Interviewer: The target is ribosome-binding factor A from Alphaproteobacteria: MKRQNNNSNRAQRVASKVQTLVAEILRDDFGDDKIISGVSLVGAVAHGGLQFVRLFYYSRNTDIDAVQRRLDDITRTVRYELAARMNQKYVPDIRFEYDDTLDRAERIDALLDNLGE

The starting binder is a nanobody: EVQLVESGGGLVQPGGSLRLSCAASGFIFSDSFLSWVRQAPGKGLEWIGRILLKRTTDYNPSLKSLVTISRDNSKNTLYLQMNSLRAEDTATYYCARPDLSGSPFDGAYDIWGQGTTVTVSS

Backbone model:
Amino acid sequence: MKRQNNNSNRAQRVASKVQTLVAEILRDDFGDDKIISGVSLVGAVAHGGLQFVRLFYYSRNTDIDAVQRRLDDITRTVRYELAARMNQKYVPDIRFEYDDTLDRAERIDALLDNLGE
Amino acid sequence: EVQLVESGGGLVQPGGSLRLSCAASGFIFSDSFLSWVRQAPGKGLEWIGRILLKRTTDYNPSLKSLVTISRDNSKNTLYLQMNSLRAEDTATYYCARPDLSGSPFDGAYDIWGQGTTVTVSS
Repeated sequence: MKRQNNNSNRAQRVASKVQTLVAEILRDDFGDDKIISGVSLVGAVAHGGLQFVRLFYYSRNTDIDAVQRRLDDITRTVRYELAARMNQKYVPDIRFEYDDTLDRAERIDALLDNLGE
Repeated sequence: EVQLVESGGGLVQPGGSLRLSCAASGFIFSDSFLSWVRQAPGKGLEWIGRILLKRTTDYNPSLKSLVTISRDNSKNTLYLQMNSLRAEDTATYYCARPDLSGSPFDGAYDIWGQGTTVTVSS
């Protein structure tokens, strides 16, 4: 499809700005945190007409459950600072989500191997 | 119990310096943004500034040259250093924790200290 939706372009620009600012907040305020310092944001998608932004991450720390718990613990603090840095009263809520693309690809490959006879 | 307790207030001469402390307990201090706010007699609240987790600070521009906010996470203590004090700096000084359920533009705090009084007089 060559057609573009102006709302889709705006939503992606907002999601990209949120990703950039949140990455800065994590570095600026959580750079010494043993878990957060290993987190890299790799993508962002806006939802609900910019009501929230999903932030996808990778982590050097492979205990992803612990990484997710720590990210959940700081989400309110990060969103609070995001509002300040955007200088806007209404900013999207944010969610951190592990990008399991490599893990999913490995599971699909394993499943296909098992089905191949 | 969640608490903030200010100390270090008192009488100081014009031109003098004073360091206020805010002792925190009952919450994870190292994960918290914290602010200093003051109230001169008969006046409204005036925001002094805040300190973020890695000690980045934001100040009220009109006070920036007079104050320094710092924190010691090992002692769960927030500090306000004030220099070149003038009579107009006479106030009760509070530390406060912002209410993260809202927006910074709401100006809401969910925990306040009792305040410590600074009097600048010759």

Where do they meet?

Designer: On a largely helical site. The binder's CDR2 faces an acidic stretch around target Asp29, while CDR1 and CDR3 gather around target Tyr80. Numbering is sequential along each chain. All structures and outcomes here are computed predictions, untested by experiment.

Interviewer: Binder Phe33 rests on target Thr77, Tyr80 and Glu81, and binder Asp106 grazes target Lys89. Does F33R+D106Q improve binding?

Designer: No, predicted binding worsens, and no reliable pose emerges. Losing the aromatic packing may hurt, but the two replacements can't be separated.

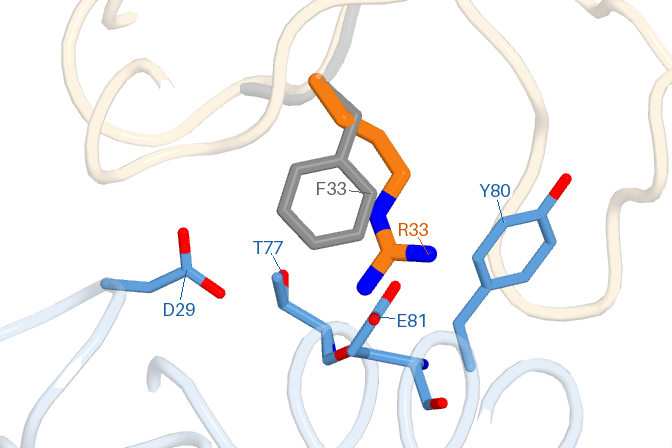
F33R, overlaid on the earlier pose, with the old side chain gray, the new one orange, and target Asp29, Thr77, Tyr80 and Glu81 blue. In every panel, a dashed line is a polar contact in that particular model; the description keeps to bonds found in a majority of the models.

Interviewer: Binder Lys54 touches target Asp28 and Asp29 and salt-bridges Asp32; binder Gly102 skims target Arg79 and Tyr80. What is the impact of K54R+G102F?

Designer: Predicted binding strength increases greatly, and this becomes the working design. Arg54 keeps lysine's contacts, packs against target Gly31 and Asp32, and hydrogen-bonds to the Arg27 backbone. Phe102 only brushes target Tyr80. Arginine's broad, positive tip plausibly suits this acidic stretch, though either replacement could contribute.

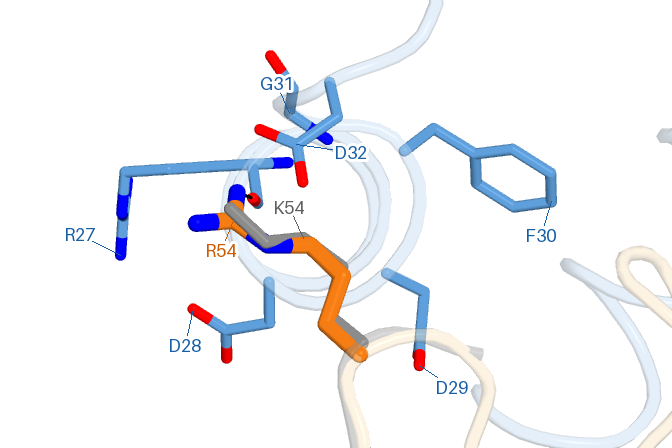
K54R beside target residues Arg27 through Asp32.

Interviewer: After R54N, which shortens that side chain spanning target Arg27 to Asp32, how well does it bind?

Designer: Probably less well. Asn54 contacts only target Asp28, hydrogen-bonding to its backbone. It likely lacks the reach and charge to hold Asp32.

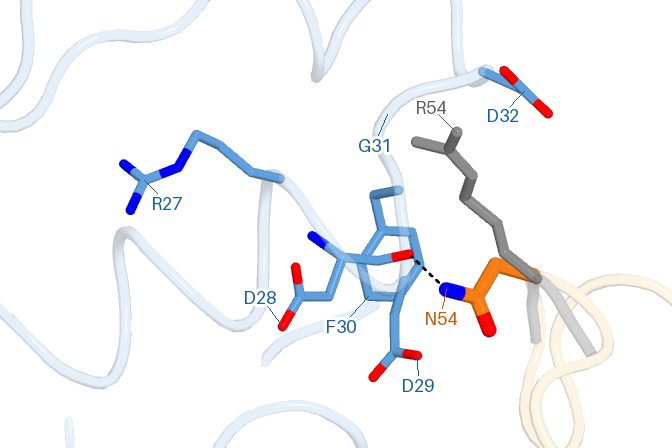
R54N beside target residues Arg27 through Asp32.

Interviewer: In the working design, Phe102 brushes target Tyr80 and Asp106 salt-bridges target Lys89. So if I introduce F102T+D106E, does binding go down?

Designer: Yes, it's predicted to drop. Thr102 still brushes Tyr80, Glu106 touches Lys89 without the bridge, and binder Arg54 loses its packing against target Asp32. The longer acid may misplace its charge, though losing the ring could also matter.

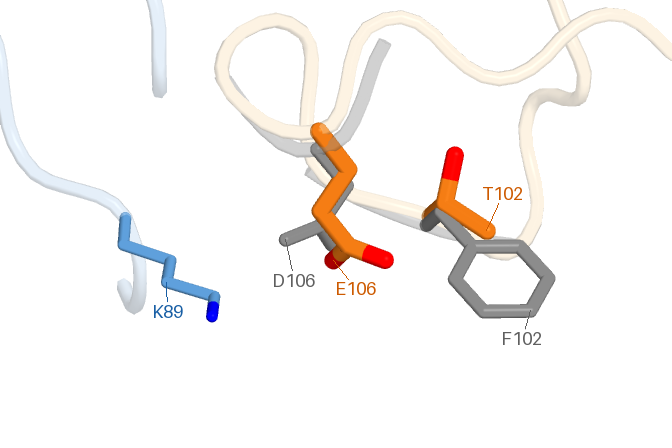
F102T+D106E with target Lys89.

Interviewer: Binder Leu53 lies against target Asp29 and Phe30, its backbone hydrogen-bonded to Asp29, while Arg54 bridges to target Asp32. Is L53Y+R54Y predicted to bind more strongly?

Designer: No, it appears to bind far more weakly. Tyr53 hardly reaches Asp29, and Tyr54 touches Asp29, Phe30 and Asp32 without a salt bridge. Binder Thr56 gains a hydrogen bond to Asp29, but two bulky, neutral rings seem a poor match for this acidic patch.

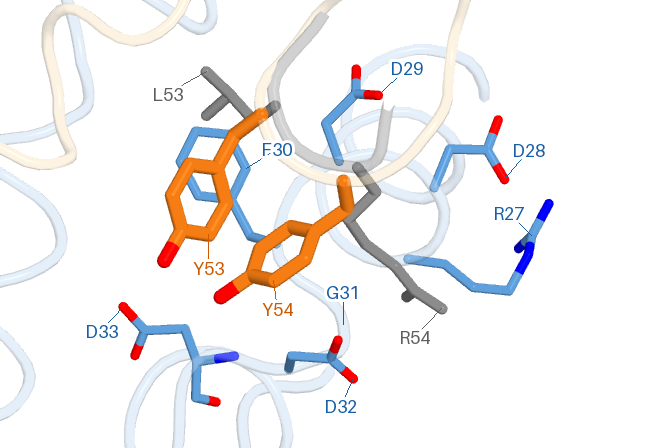
L53Y+R54Y beside target residues Arg27 through Asp33.

Interviewer: Ser103 in CDR3 leans on target Lys89. Would you keep S103D or drop it?

Designer: Drop it; predicted binding suffers. Asp103 salt-bridges target Arg79, but binder Phe105 leaves target Gln88 and Lys89, and binder Arg54 loses packing against target Asp32. The new bridge may pull CDR3 out of position.

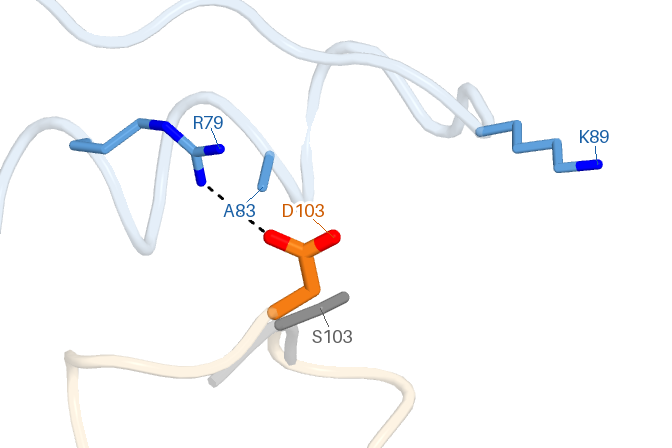
S103D with target Arg79, Ala83 and Lys89.

Interviewer: Binder Phe105 nestles against target Ala84, Asn87, Gln88 and Lys89. Does F105Y improve binding?

Designer: No, it makes predicted binding worse. Tyr105 hydrogen-bonds to Asn87 and keeps Gln88, but loses Ala84 and Lys89. Accommodating the hydroxyl probably shifts the ring, costing more than the bond returns.

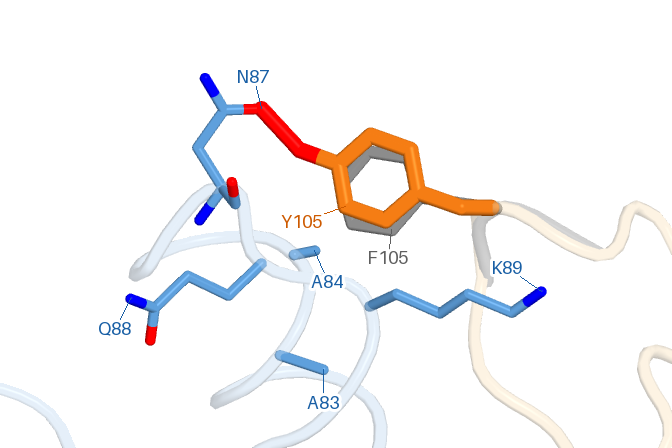
F105Y with target Ala84, Asn87, Gln88 and Lys89.

Interviewer: What is the impact of F102T+S103D, where the binder grazes target Tyr80 and leans on Lys89?

Designer: Predicted binding strength decreases sharply, leaving no dependable pose. Since S103D alone costs less, Phe102 seems to matter, although its faint contact doesn't explain why.

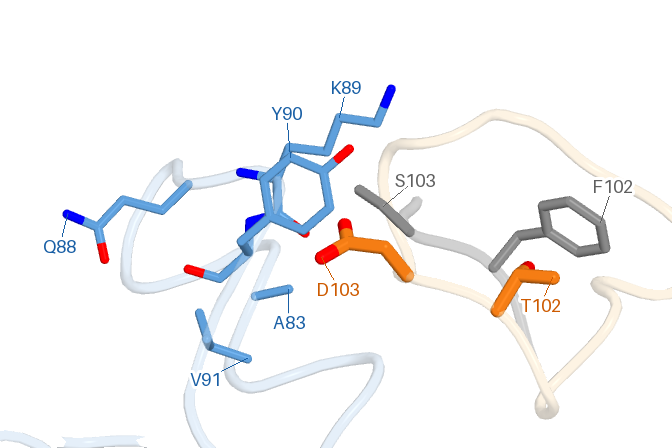
F102T+S103D, overlaid on the earlier pose, with target Ala83 and Gln88 through Val91.

Interviewer: R54K+S103D alters the binder's contacts with the acidic stretch and target Lys89. How well does that design bind?

Designer: Probably far less well than the working design, and its placement is uncertain. The loss again exceeds that of S103D alone, suggesting that arginine offers more than positive charge at binder position 54.

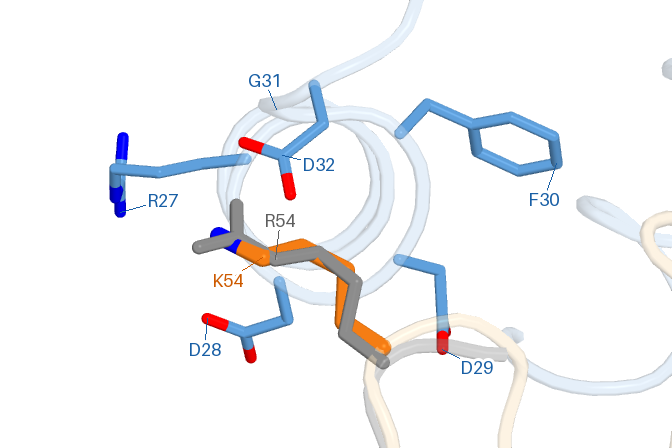
R54K beside target residues Arg27 through Asp32.

Interviewer: Binder Leu52 skims target Asp29 and Glu81; binder Leu100 sits against target Arg76, Thr77 and Tyr80. Is L52I+L100I predicted to bind more strongly?

Designer: No, it appears to bind more weakly. Ile100 keeps the same partners and Ile52 settles against Asp29, but binder Leu53 loses its backbone hydrogen bond and Arg54 its salt bridge. Branching nearer the backbone may distort CDR2, though neither replacement is isolated.

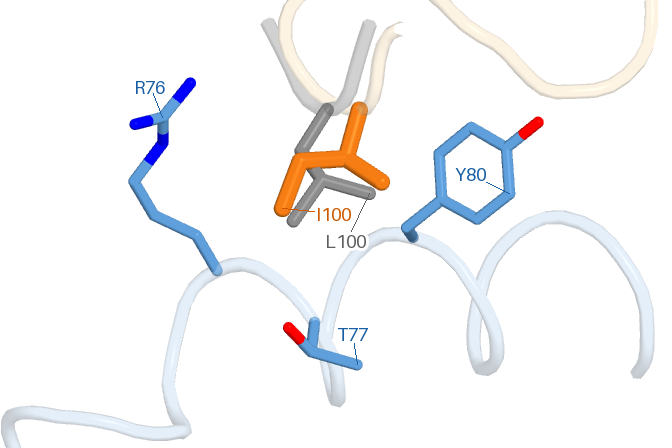
L100I with target Arg76, Thr77 and Tyr80.

Interviewer: Binder Arg54 spans the acidic stretch, and Phe105 covers target Ala84 and Asn87 through Lys89. Would you keep R54K+F105S?

Designer: Drop it; computed binding suffers. Lys54 retains the salt bridge but loses target Arg27 and Gly31, while Ser105 scarcely reaches Lys89. Reduced packing at both positions likely outweighs a new hydrogen bond from binder Ser101 to target Arg76.

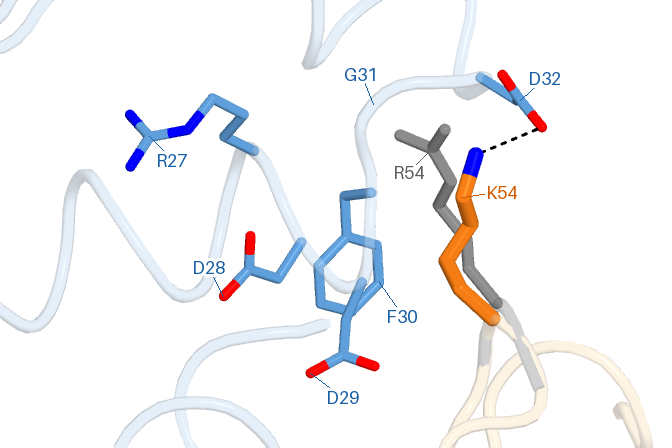
R54K with target Arg27 through Asp32.

Interviewer: Binder Pro104 fits against target Tyr80, Ala83 and Ala84. Does P104A improve binding?

Designer: No, predicted binding is much worse. Ala104 gains a backbone-to-backbone hydrogen bond with Tyr80 but loses Ala83. Binder Ser103 also leaves target Lys89, and Phe105 leaves target Ala84. Proline's rigid ring probably positions its neighbors as well as packing directly.

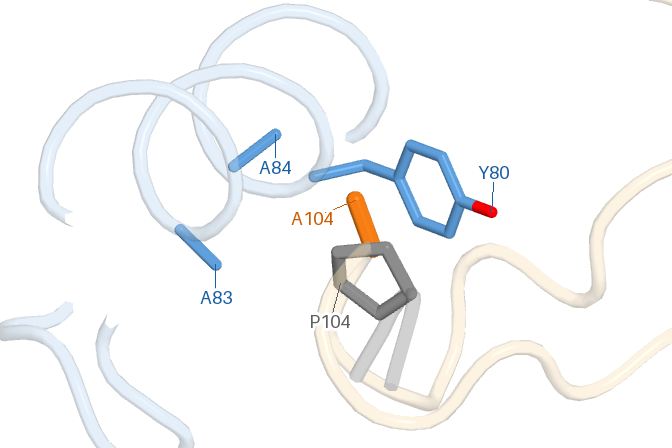
P104A with target Tyr80, Ala83 and Ala84.

Interviewer: Back in CDR1, Phe33 rests on target Thr77, Tyr80 and Glu81. What is the impact of F33Y?

Designer: Predicted binding strength increases, so F33Y joins the working design. Tyr33 keeps those contacts and also touches and hydrogen-bonds to target Asp29, although binder Arg54 loses its bond to target Arg27. Unlike at position 105, the hydroxyl apparently finds a partner without sacrificing the ring's packing.

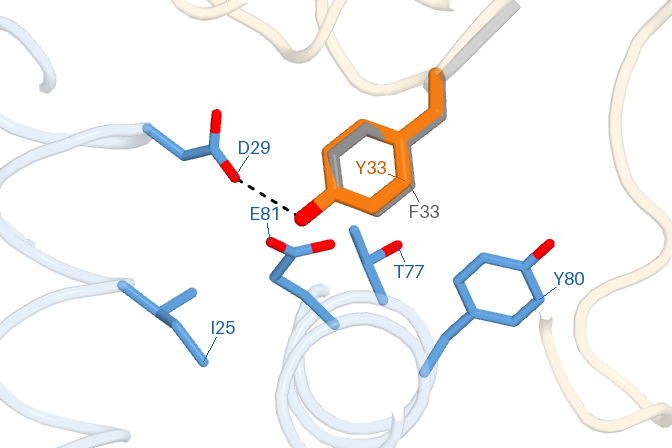
F33Y with target Asp29, Thr77, Tyr80 and Glu81.

Interviewer: Tyr33 now links target Asp29 with the Tyr80 helix, and binder Arg50 salt-bridges target Glu81. After Y33D+R50G, how well does it bind?

Designer: Probably far less well, with no trustworthy pose. Together they remove a ring and a salt bridge and put an acid near target acids; any of these could hurt.

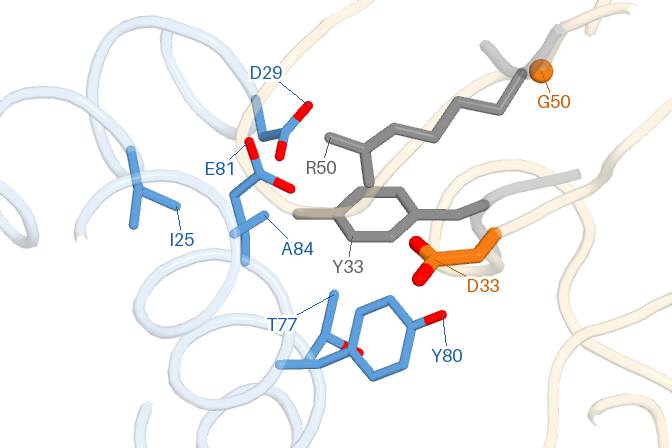
Y33D+R50G, overlaid on the earlier pose, with target Asp29, Thr77, Tyr80 and Glu81.

Interviewer: Binder Pro98 touches target Tyr80. If I introduce P98L, does binding go down?

Designer: Yes, it's predicted to drop steeply. The pose is too uncertain to read contacts from, but proline may set the shape of CDR3 near its base.

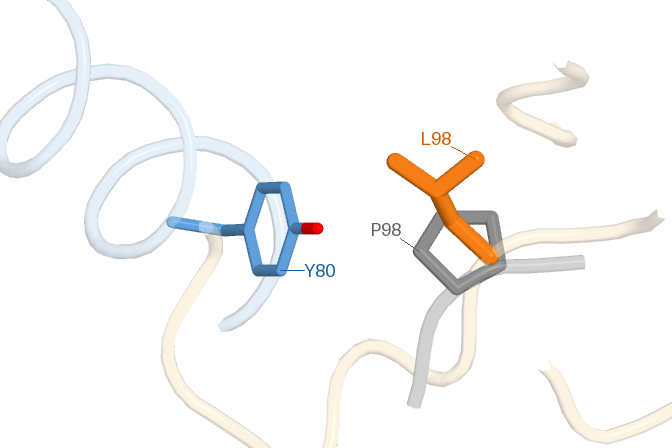
P98L with target Tyr80.

Interviewer: Along with that proline on Tyr80, consider binder Ser101, which grazes target Arg76. Is P98Y+S101W predicted to bind more strongly?

Designer: No, it appears to bind far more weakly, without a reliable placement. Given P98L, losing proline may be enough; tryptophan's share is unknown.

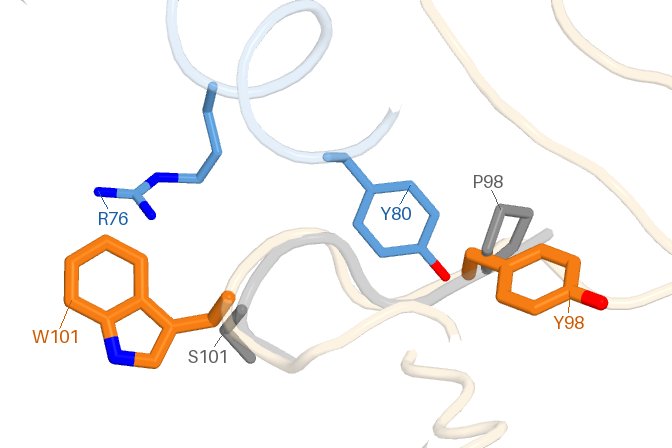
P98Y+S101W with target Arg76 and Tyr80.

Interviewer: Binder Tyr33 contacts target Asp29, Thr77, Tyr80 and Glu81. Would you keep Y33L?

Designer: Drop it; predicted binding suffers badly. Leu33 retains only Tyr80. Binder Leu52 and Thr56 pick up contacts with Asp29, but Leu53 loses its backbone bond there. Hydrophobicity alone seems insufficient without the ring's breadth and reach.

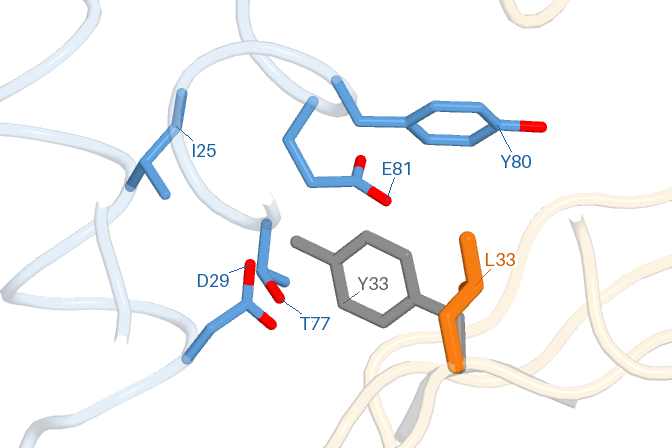
Y33L with target Asp29, Thr77, Tyr80 and Glu81.

Interviewer: Binder Ser103 still leans on target Lys89. With Tyr33 present, does S103D improve binding?

Designer: No, predicted binding worsens. Asp103 again bridges to target Arg79, while binder Phe105 loses target Gln88 and Lys89, and binder Asp106 loses its bridge to Lys89. The new ion pair seems to come at its neighbors' expense.

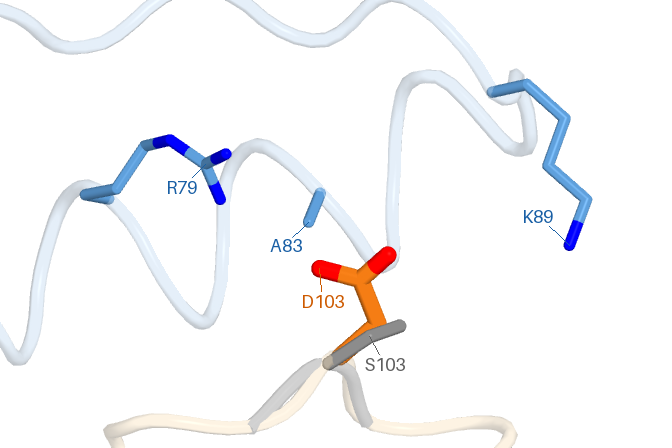
S103D beside target Arg79, Ala83 and Lys89.

Interviewer: Which design ranks best overall?

Designer: F33Y+K54R+G102F, predicted to bind far better than the start, with moderate confidence in its interface: EVQLVESGGGLVQPGGSLRLSCAASGFIFSDSYLSWVRQAPGKGLEWIGRILLRRTTDYNPSLKSLVTISRDNSKNTLYLQMNSLRAEDTATYYCARPDLSFSPFDGAYDIWGQGTTVTVSS

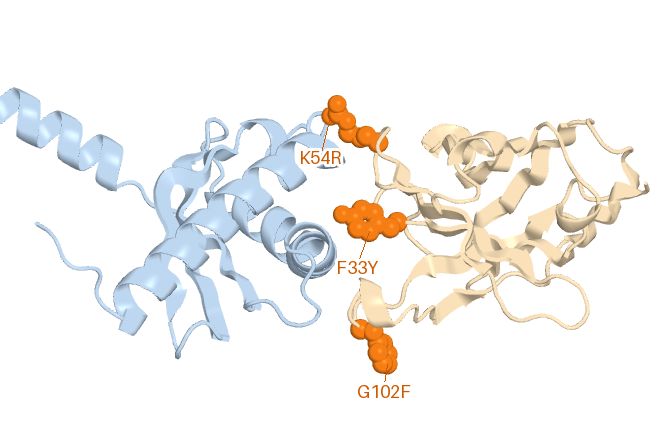
The final complex, with the target pale blue, the binder pale orange and side chains that differ from the start as orange spheres.

Interviewer: What does this target want from a binder?

Designer: The predictions favor an aromatic ring at binder position 33, preferably tyrosine, linking target Asp29 to the Tyr80 helix. They favor arginine at 54 for the acidic stretch, supported by binder Leu53, with binder Arg50 pairing with target Glu81.

In CDR3, they favor rigid Pro98 and Pro104, plus Leu100, around target Tyr80. Binder Ser103, Phe105 and Asp106 hold the target's Lys89 loop, and Phe102 seems worth retaining despite little contact.

They argue against replacing either proline, losing the ring at 33, shortening or neutralizing 54, or putting aspartate at 103. A new hydrogen bond or salt bridge tends to be favored only when the surrounding packing survives.